The target was an AAA ATPase from Bacillota, or possibly one domain of it, with the sequence: MESDLSCEICPNCGTKQIMVLEILGRSRKVHVRCQCKSEIYEQERKDERQKQQQHRLERLRSYSLMDEKFRHCTFENWNRTKENEKLYRLGKKYCDEWSRLKSENVGLLLWGPPGTGKTYLSSCIANTLLEELIPVIAISSIGILNRIKSTYGSYGQEGEVEIINSMKNAALLVLDDLGAENNTEWSQEKLYEMIDSRYRLEKPMIVTTNLSLQQLKNKLTGRDGVSRTYDRLMEMCIPVEVQDTSKRAEAGRGKTMLLRSLLQE

The starting design was an 80-residue minibinder with the sequence: MSIRQVMSREFHKEVLEDARLAYEEYQEAKKNGDKERMKELREIMQEKLDHYDVLARFFGLPIDQEAYELYMEAVLQENQ

Folding the sequences together gives this model.
């Protein structure tokens, strides 16, 4: 093909496609990208970056171990009320301050009665950090114990060993429903090993429990009277009651006020 | 101030206030002779004081010693 290399103008955008350079007294023609091709190139680079980020997010979600029902827990979906507004703001602040919290190994211990939104909050935090491409694993205490048991087969399962190592090394580990497991020496040992590993590696945890702080301490205290696991949790995690005792006091105050009203008649 | 203290101080103040409210209800229940309510409120106060102590001890937050001792005295008296 004897195509005319002297076509200097892009017919679509009018950009000059030929630059003349003088090297050692001689002219050389070089091709340069026109504006419309530069715009296509920049869009293709942008599309590829977005595709790569989506792939990274999908991988992080697949490794997160999060139950499907919690994948839609987001702060955007949060039904904000006067009662839960403080909890909402705590969750948002945790995500906003993640860099400092990670560097200081600071987690949360969400404790209180079931059905008060503890798992919802921890899931919202997990999903927010996952969207920021931070490796988060979210699993129940029973789920951890079941994963450990699955490594015990005759040949062991290499994939399960890697999952357990991922729990030790995740940027954030959400440990859901601590205290729901059967209270055996084996279960206490394995939960201690996980918590101790996070403590030594300085990797933060968010823990949810339906137990009070005293009940949790008792559960994490072995027959030898050592509360080392509880102390490690308290050193890593800020304890937050999700359903405060003031509601119990207010309910009792209402009964007392009713009784007084009846007696004063 | 550490990030630990920044994030925990509002809860620390709130927990002591909750203990105070439970203490006031306990005094009312005591006046009325409501022993079942007194037991409930001692349990609530104990939970709040445990939480308060954890925040103070592990996160370096100040203790209102006078209030803490007052509420703890109420918790312990029914064990006699």
């Amino acid at each position: 093909m004897e195509s005319d290399l002297s076509c200097e103008i892009c017919p679509n955008c009018g950009t000059k496609q030929i630059m003349v350079l003088e090297i050692l007294g001689r002219s050389r023609k070089v091709h340069v990208r026109c504006q419309c091709k530069s715009e296509i190139y920049e869009q293709e680079r942008k599309d590829e970056r977005q595709k790569q980020q989506q792939h990274r997010l999908e991988r992080l979600r697949s490794y997160s171990l999060m139950d499907e029902k919690f994948r839609h827990c987001t702060f955007e979906n949060w039904n904000r009320t006067k009662e839960n507004e403080k909890l909402y703001r705590l969750g948002k602040k945790y995500c906003d301050e993640w860099s400092r919290l990670k560097s200081e190994n600071v987690g949360l211990l969400l404790w209180g009665p079931p059905g008060t939104g503890k798992t919802y909050l921890s899931s919202c935090i997990a999903n927010t950090l996952l969207e920021e491409l931070i490796p988060v694993i979210a699993i129940s205490s029973i789920g951890i114990l079941n994963r450990i048991k699955s490594t015990y087969g005759s040949y062991g399962q290499e994939g399960e060993v890697e999952i357990i190592n991922s729990m030790k090394n995740a940027a954030l580990l959400v440990l859901d429903d601590l205290g729901a497991e059967n209270n055996t020496e084996w279960s206490q040992e394995k939960l201690y090993e996980m918590i101790d590993s996070r403590y030594r590696l300085e990797k933060p945890m968010i823990v949810t429990t339906n137990l009070s702080l005293q009940q949790l301490k008792n559960k994490l205290t072995g027959r030898d009277g050592v509360s080392r696991t509880y102390d490690r949790l308290m050193e890593m995690c800020i304890p937050v009651e999700v359903q405060d005792t003031s509601k119990r006091a207010e309910a009792g105050r209402g009964k007392t006020m009713l009784l007084r009203s009846l007696l004063q008649e | 101030m550490s990030i630990r203290q920044v994030m925990s101080r509002e809860f620390h103040k709130e927990v002591l206030e909750d203990a105070r409210l439970a203490y006031e209800e306990y005094q009312e229940a005591k006046k009325n002779g409501d022993k079942e309510r007194m037991k409930e409120l001692r349990e609530i106060m104990q939970e709040k004081l445990d939480h308060y102590d954890v925040l103070a001890r592990f996160f370096g937050l100040p203790i209102d010693q006078e209030a803490y001792e007052l509420y703890m005295e109420a918790v312990l008296q029914e064990n006699q």

The site combined target helices with a largely nonpolar stretch of strand, Cys237 to Val240. The binder's first helix ran from target Arg100, Leu101 and Glu104 towards Lys86, while its second lay against the strand and the target helix bearing Met234. In what follows, residues numbered up to 80 belong to the binder and higher numbers to the target.

All structures and binding effects described here were computed, and none was measured. Each round compared one substitution with the reference, the best design up to that point.

With histidine in place of Phe58, the design was predicted to bind worse. The phenylalanine, in the second helix, had rested against target Asp231, Met234 and Glu235, whereas the variant could not be placed with confidence. A smaller, more polar ring probably covered this surface less well.

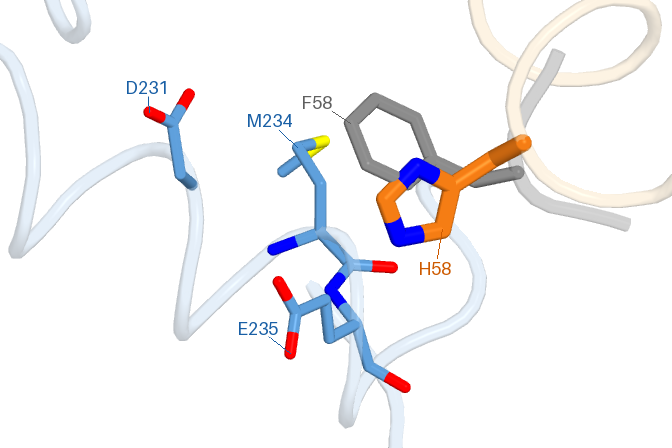
Histidine (orange) in place of binder Phe58 (gray), with target Asp231, Met234 and Glu235 (blue). The close-ups each come from a single predicted structure, whose polar contacts are dashed; some don't hold up in repeat predictions, and the text doesn't count them.

Phenylalanine in place of Leu21 left computed binding about the same. This first-helix leucine had no lasting contact with the target, and the larger ring only grazed Ser246. The starting design remained the reference.

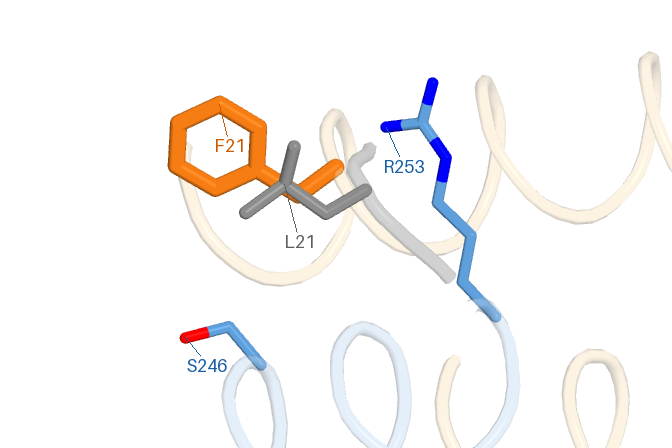
Phenylalanine in place of Leu21, with target Ser246 and Arg253.

Computed binding went down sharply with methionine in place of Phe58. No reliable pose emerged to replace the ring's packing against target Asp231, Met234 and Glu235. Since methionine is nonpolar but flexible, hydrophobicity alone appeared insufficient here.

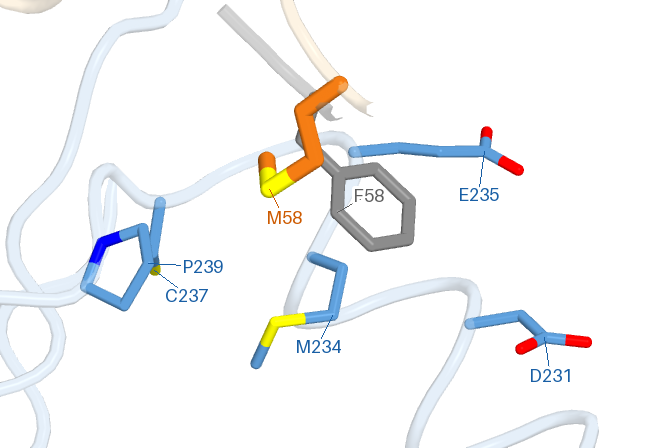
Methionine in place of Phe58, with target Asp231, Met234, Glu235, Cys237 and Pro239.

Asparagine in place of Asp18 was computed to be favorable and was carried forward. The aspartate, in the first helix, had no steady partner, and the asparagine merely brushed target Gln243, while binder Glu47 lost its salt bridge to Arg248. Removing a negative charge may have helped, but the contacts did not explain the gain.

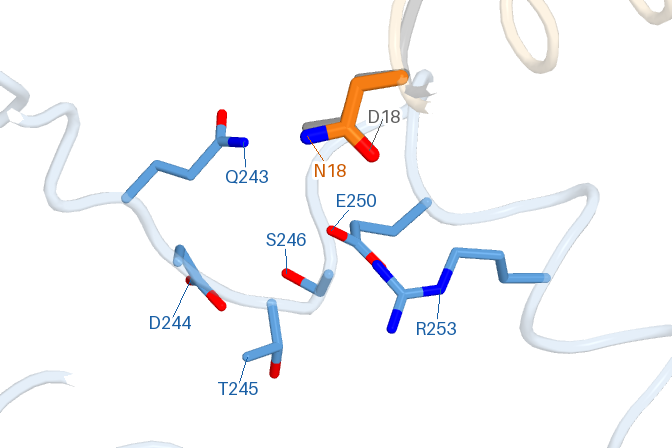
Asparagine in place of Asp18, with target residues including Gln243, Asp244 and Glu250.

Against this new reference, asparagine in place of Glu14 was predicted to bind far worse. The glutamate had linked the first helix to target Lys86 through a salt bridge, and the variant's position was uncertain. A shorter, neutral amide presumably lacked both the reach and the charge to pair with the lysine.

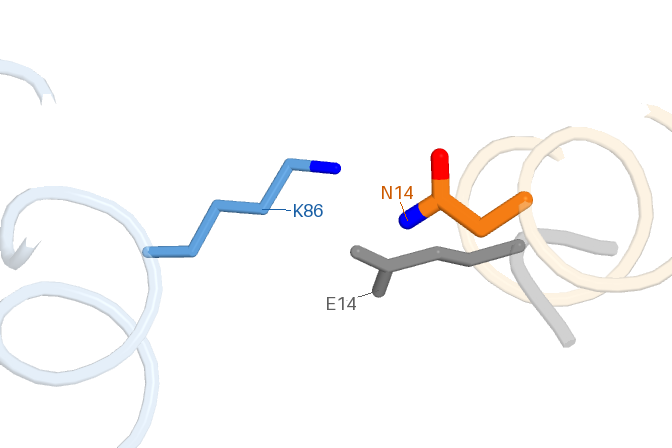
Asparagine in place of Glu14, laid onto the earlier design's pose, with target Lys86.

Glutamate in place of Val6 sent computed binding up, and the variant became the reference. Where valine had made no consistent contact, glutamate formed a salt bridge from the first helix to target Arg100. This charge pairing apparently outweighed the loss of packing between binder Ser8 and target Ile238.

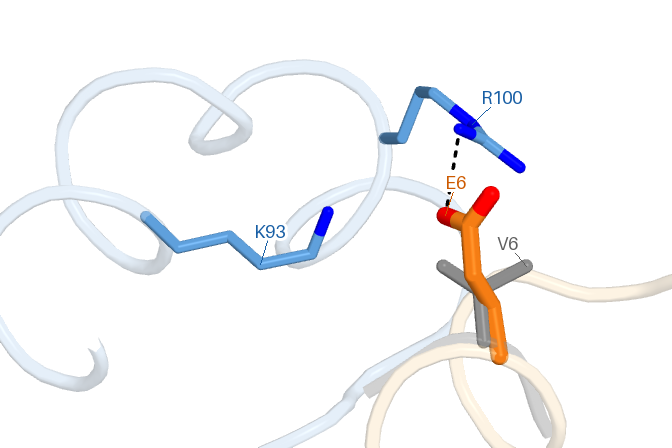
Glutamate in place of Val6, with target Lys93 and Arg100.

Leucine in place of Phe58 was computed to be strongly unfavorable. It still met target Met234 but no longer reached Asp231 or Glu235. Together with the earlier rounds, this suggested a need for a broad, flat ring, which histidine imitated in part and the two aliphatic side chains did not.

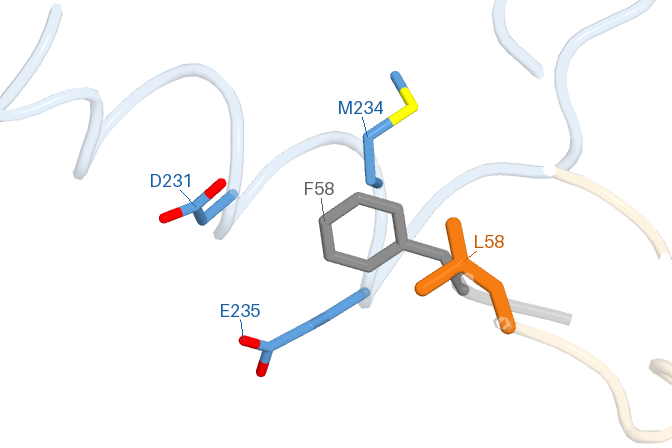
Leucine in place of Phe58, with target Asp231, Met234 and Glu235.

Lysine in place of Glu47 made little difference to computed binding and was not retained. In the reference, this second-helix glutamate lay against target Trp111 and near the like charge of Glu241; lysine only skimmed Trp111 and Ser212. Any relief from repulsion may have been offset by poorer packing.

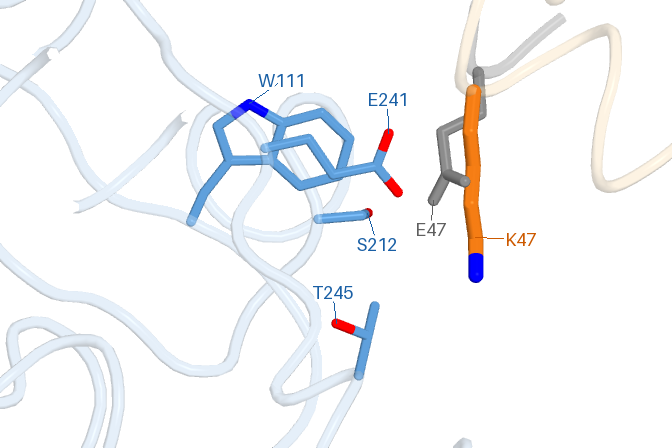
Lysine in place of Glu47, with target Trp111, Ser212, Glu241 and Thr245.

With serine in place of Glu25, the design was predicted to bind about as well, and the reference stood. The first-helix glutamate had formed a salt bridge with target Arg248, whereas serine found no regular partner. In the starting design the same glutamate had paired with Arg253, so its interaction may have been too changeable to contribute much.

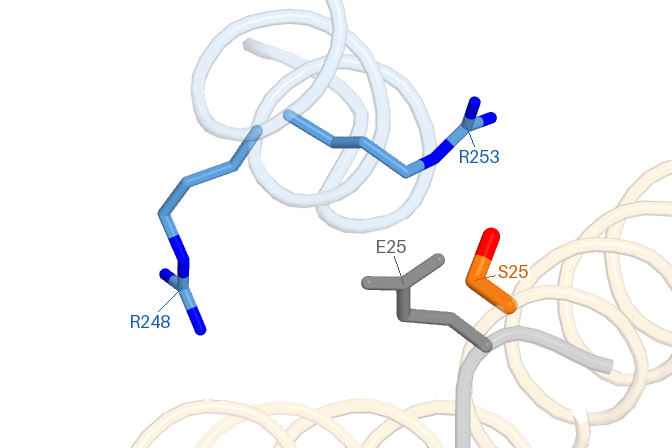
Serine in place of Glu25, with target Arg248 and Arg253.

Threonine in place of Ile3 brought computed binding down steeply. Near the beginning of the first helix, isoleucine had nestled among target Glu97, Arg100, Leu101 and Glu104, with its backbone hydrogen-bonded to Glu104. The variant had no dependable pose. Smaller and more polar, threonine was probably a poor match for the leucine and the aliphatic stems of the charged residues.

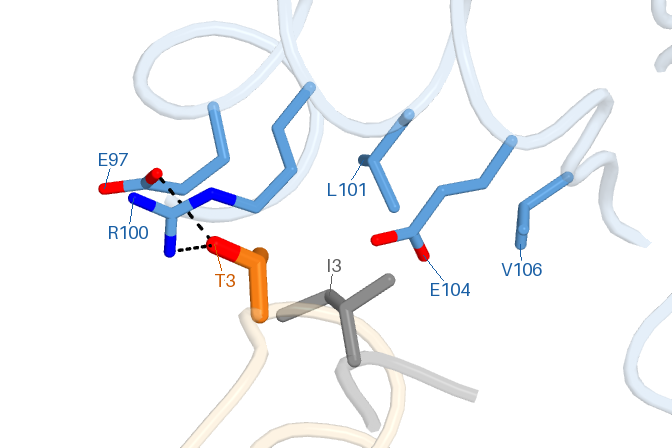
Threonine in place of Ile3, with target Glu97, Arg100, Leu101, Glu104 and Val106.

The variant with tryptophan in place of Glu14 was predicted to bind much worse. The salt bridge to target Lys86 gave way to a glancing contact. As neither a small amide nor a large aromatic ring could stand in for glutamate, its negative charge was the likely requirement.

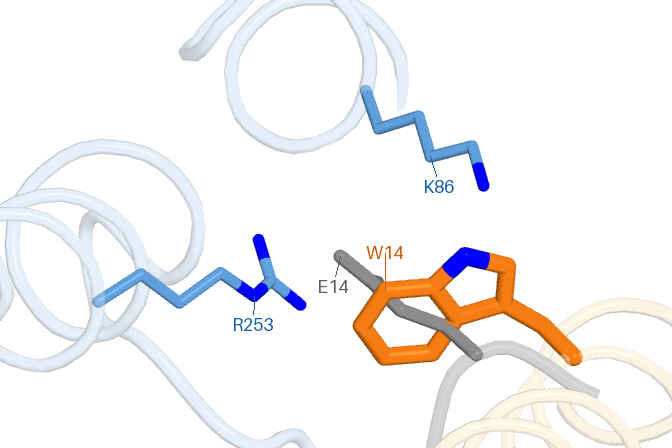
Tryptophan in place of Glu14, with target Lys86 and Arg253.

Isoleucine in place of His51 was computed to be unfavorable. From the second helix, histidine had contacted target Trp111, Leu213, Pro239 and Val240 and formed a hydrogen bond to the Pro239 backbone. Isoleucine, whose side chain cannot make that bond, kept only Leu213. The binder shifted, separating its Val54 and Leu55 from Pro239 and its Phe58 from Asp231, which suggested that histidine helped to position the helix.

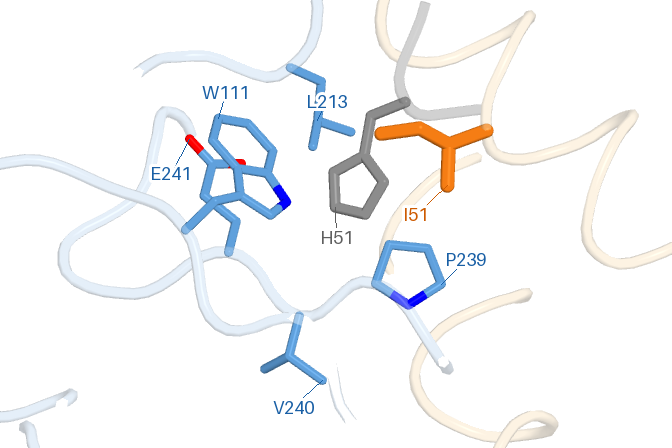
Isoleucine in place of His51, with target Trp111, Leu213, Pro239, Val240 and Glu241.

Computed binding fell far below that of the reference with phenylalanine in place of Val54. The compact valine had fitted against target Met234 and Pro239, and no convincing arrangement was found for the variant. The ring was probably too bulky for the space beneath the second helix.

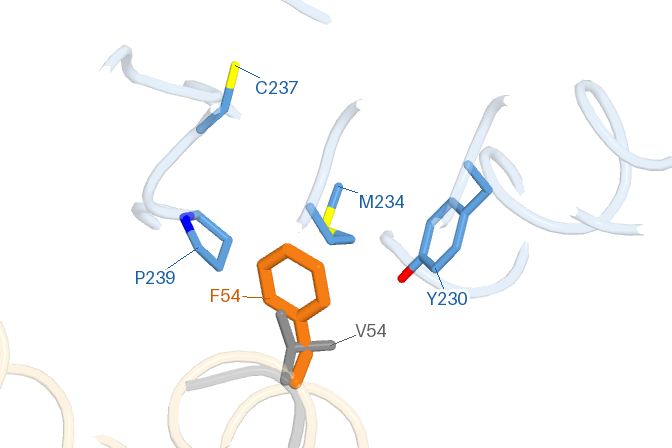
Phenylalanine in place of Val54, laid onto the earlier design's pose, with target Tyr230, Met234, Cys237 and Pro239.

Valine in place of Phe11 was predicted to bind better and joined Glu6 and Asn18 in the reference. This first-helix position kept its contact with target Val240 but exchanged Leu90 for Ile238, and the backbone of binder Met1 gained a hydrogen bond to Arg100. The smaller, branched side chain may have let the helix settle more comfortably against the nonpolar strand.

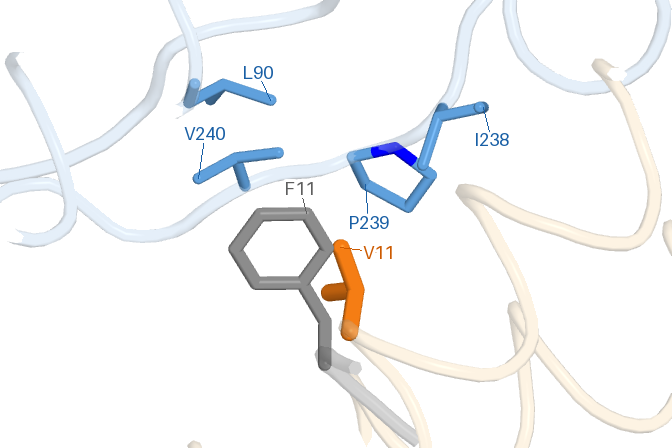
Valine in place of Phe11, with target Leu90, Ile238, Pro239 and Val240.

Computed binding was essentially unchanged by glutamine in place of Glu6, so glutamate stayed. The salt bridge with target Arg100 dwindled to a light touch at no evident cost. The earlier gain over valine may therefore have owed more to a longer, polar, helix-favoring side chain than to charge pairing.

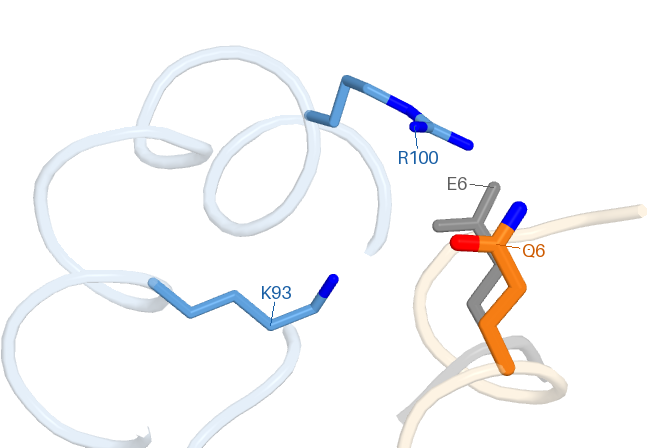
Glutamine in place of Glu6, with target Lys93 and Arg100.

Isoleucine in place of His51, now tried on the reference containing Val11, was computed to be strongly unfavorable. It retained target Trp111 and Leu213 but lost Pro239, Val240 and Glu241, along with the hydrogen bond to the strand. The binder again moved, and its Met1 and Ile3 lost their backbone hydrogen bonds. New contacts, such as binder Met7 against target Tyr94, apparently could not compensate.

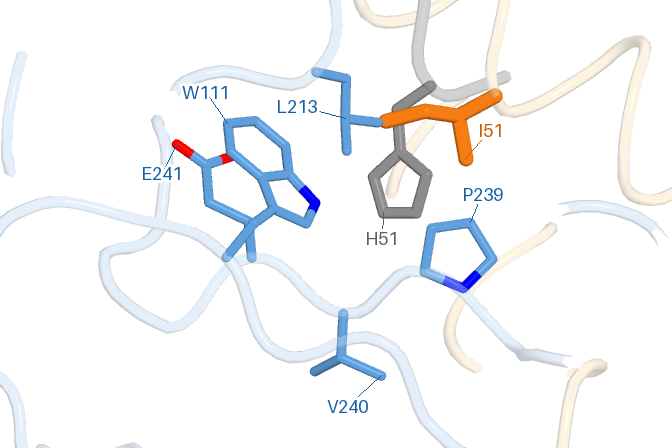
Isoleucine in place of His51 in the Val11 design, with target Trp111, Leu213, Pro239, Val240 and Glu241.

The best design overall carried glutamate in place of Val6, valine in place of Phe11 and asparagine in place of Asp18. Its interface was modelled with confidence, and it was predicted to bind far better than the start. Its sequence was: MSIRQEMSREVHKEVLENARLAYEEYQEAKKNGDKERMKELREIMQEKLDHYDVLARFFGLPIDQEAYELYMEAVLQENQ

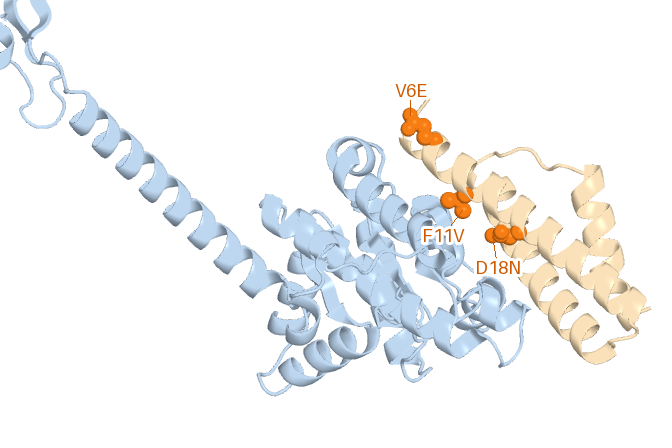
The final complex, with the target in pale blue, the binder in pale orange and binder Glu6, Val11 and Asn18 as orange spheres.

Taken together, the predictions favored a binder anchored through both helices. In the first, they favored a nonpolar isoleucine at position 3 against target Leu101, a compact hydrophobic residue at 11 against Ile238 and Val240, and an acidic residue at 14 facing Lys86. Glutamate or glutamine suited position 6, and neutral asparagine was preferred to aspartate at 18. In the second helix, they favored histidine at 51 to hydrogen-bond to the target strand, a small valine at 54 beside Met234, and a phenyl ring at 58 spanning Asp231, Met234 and Glu235. Positions 21, 25 and 47 tolerated the one substitution tried at each. The changes to avoid, as computed, were a small polar residue at 3, loss of the charge at 14, an aliphatic replacement at 51 or 58, a polar ring at 58, and added bulk at 54.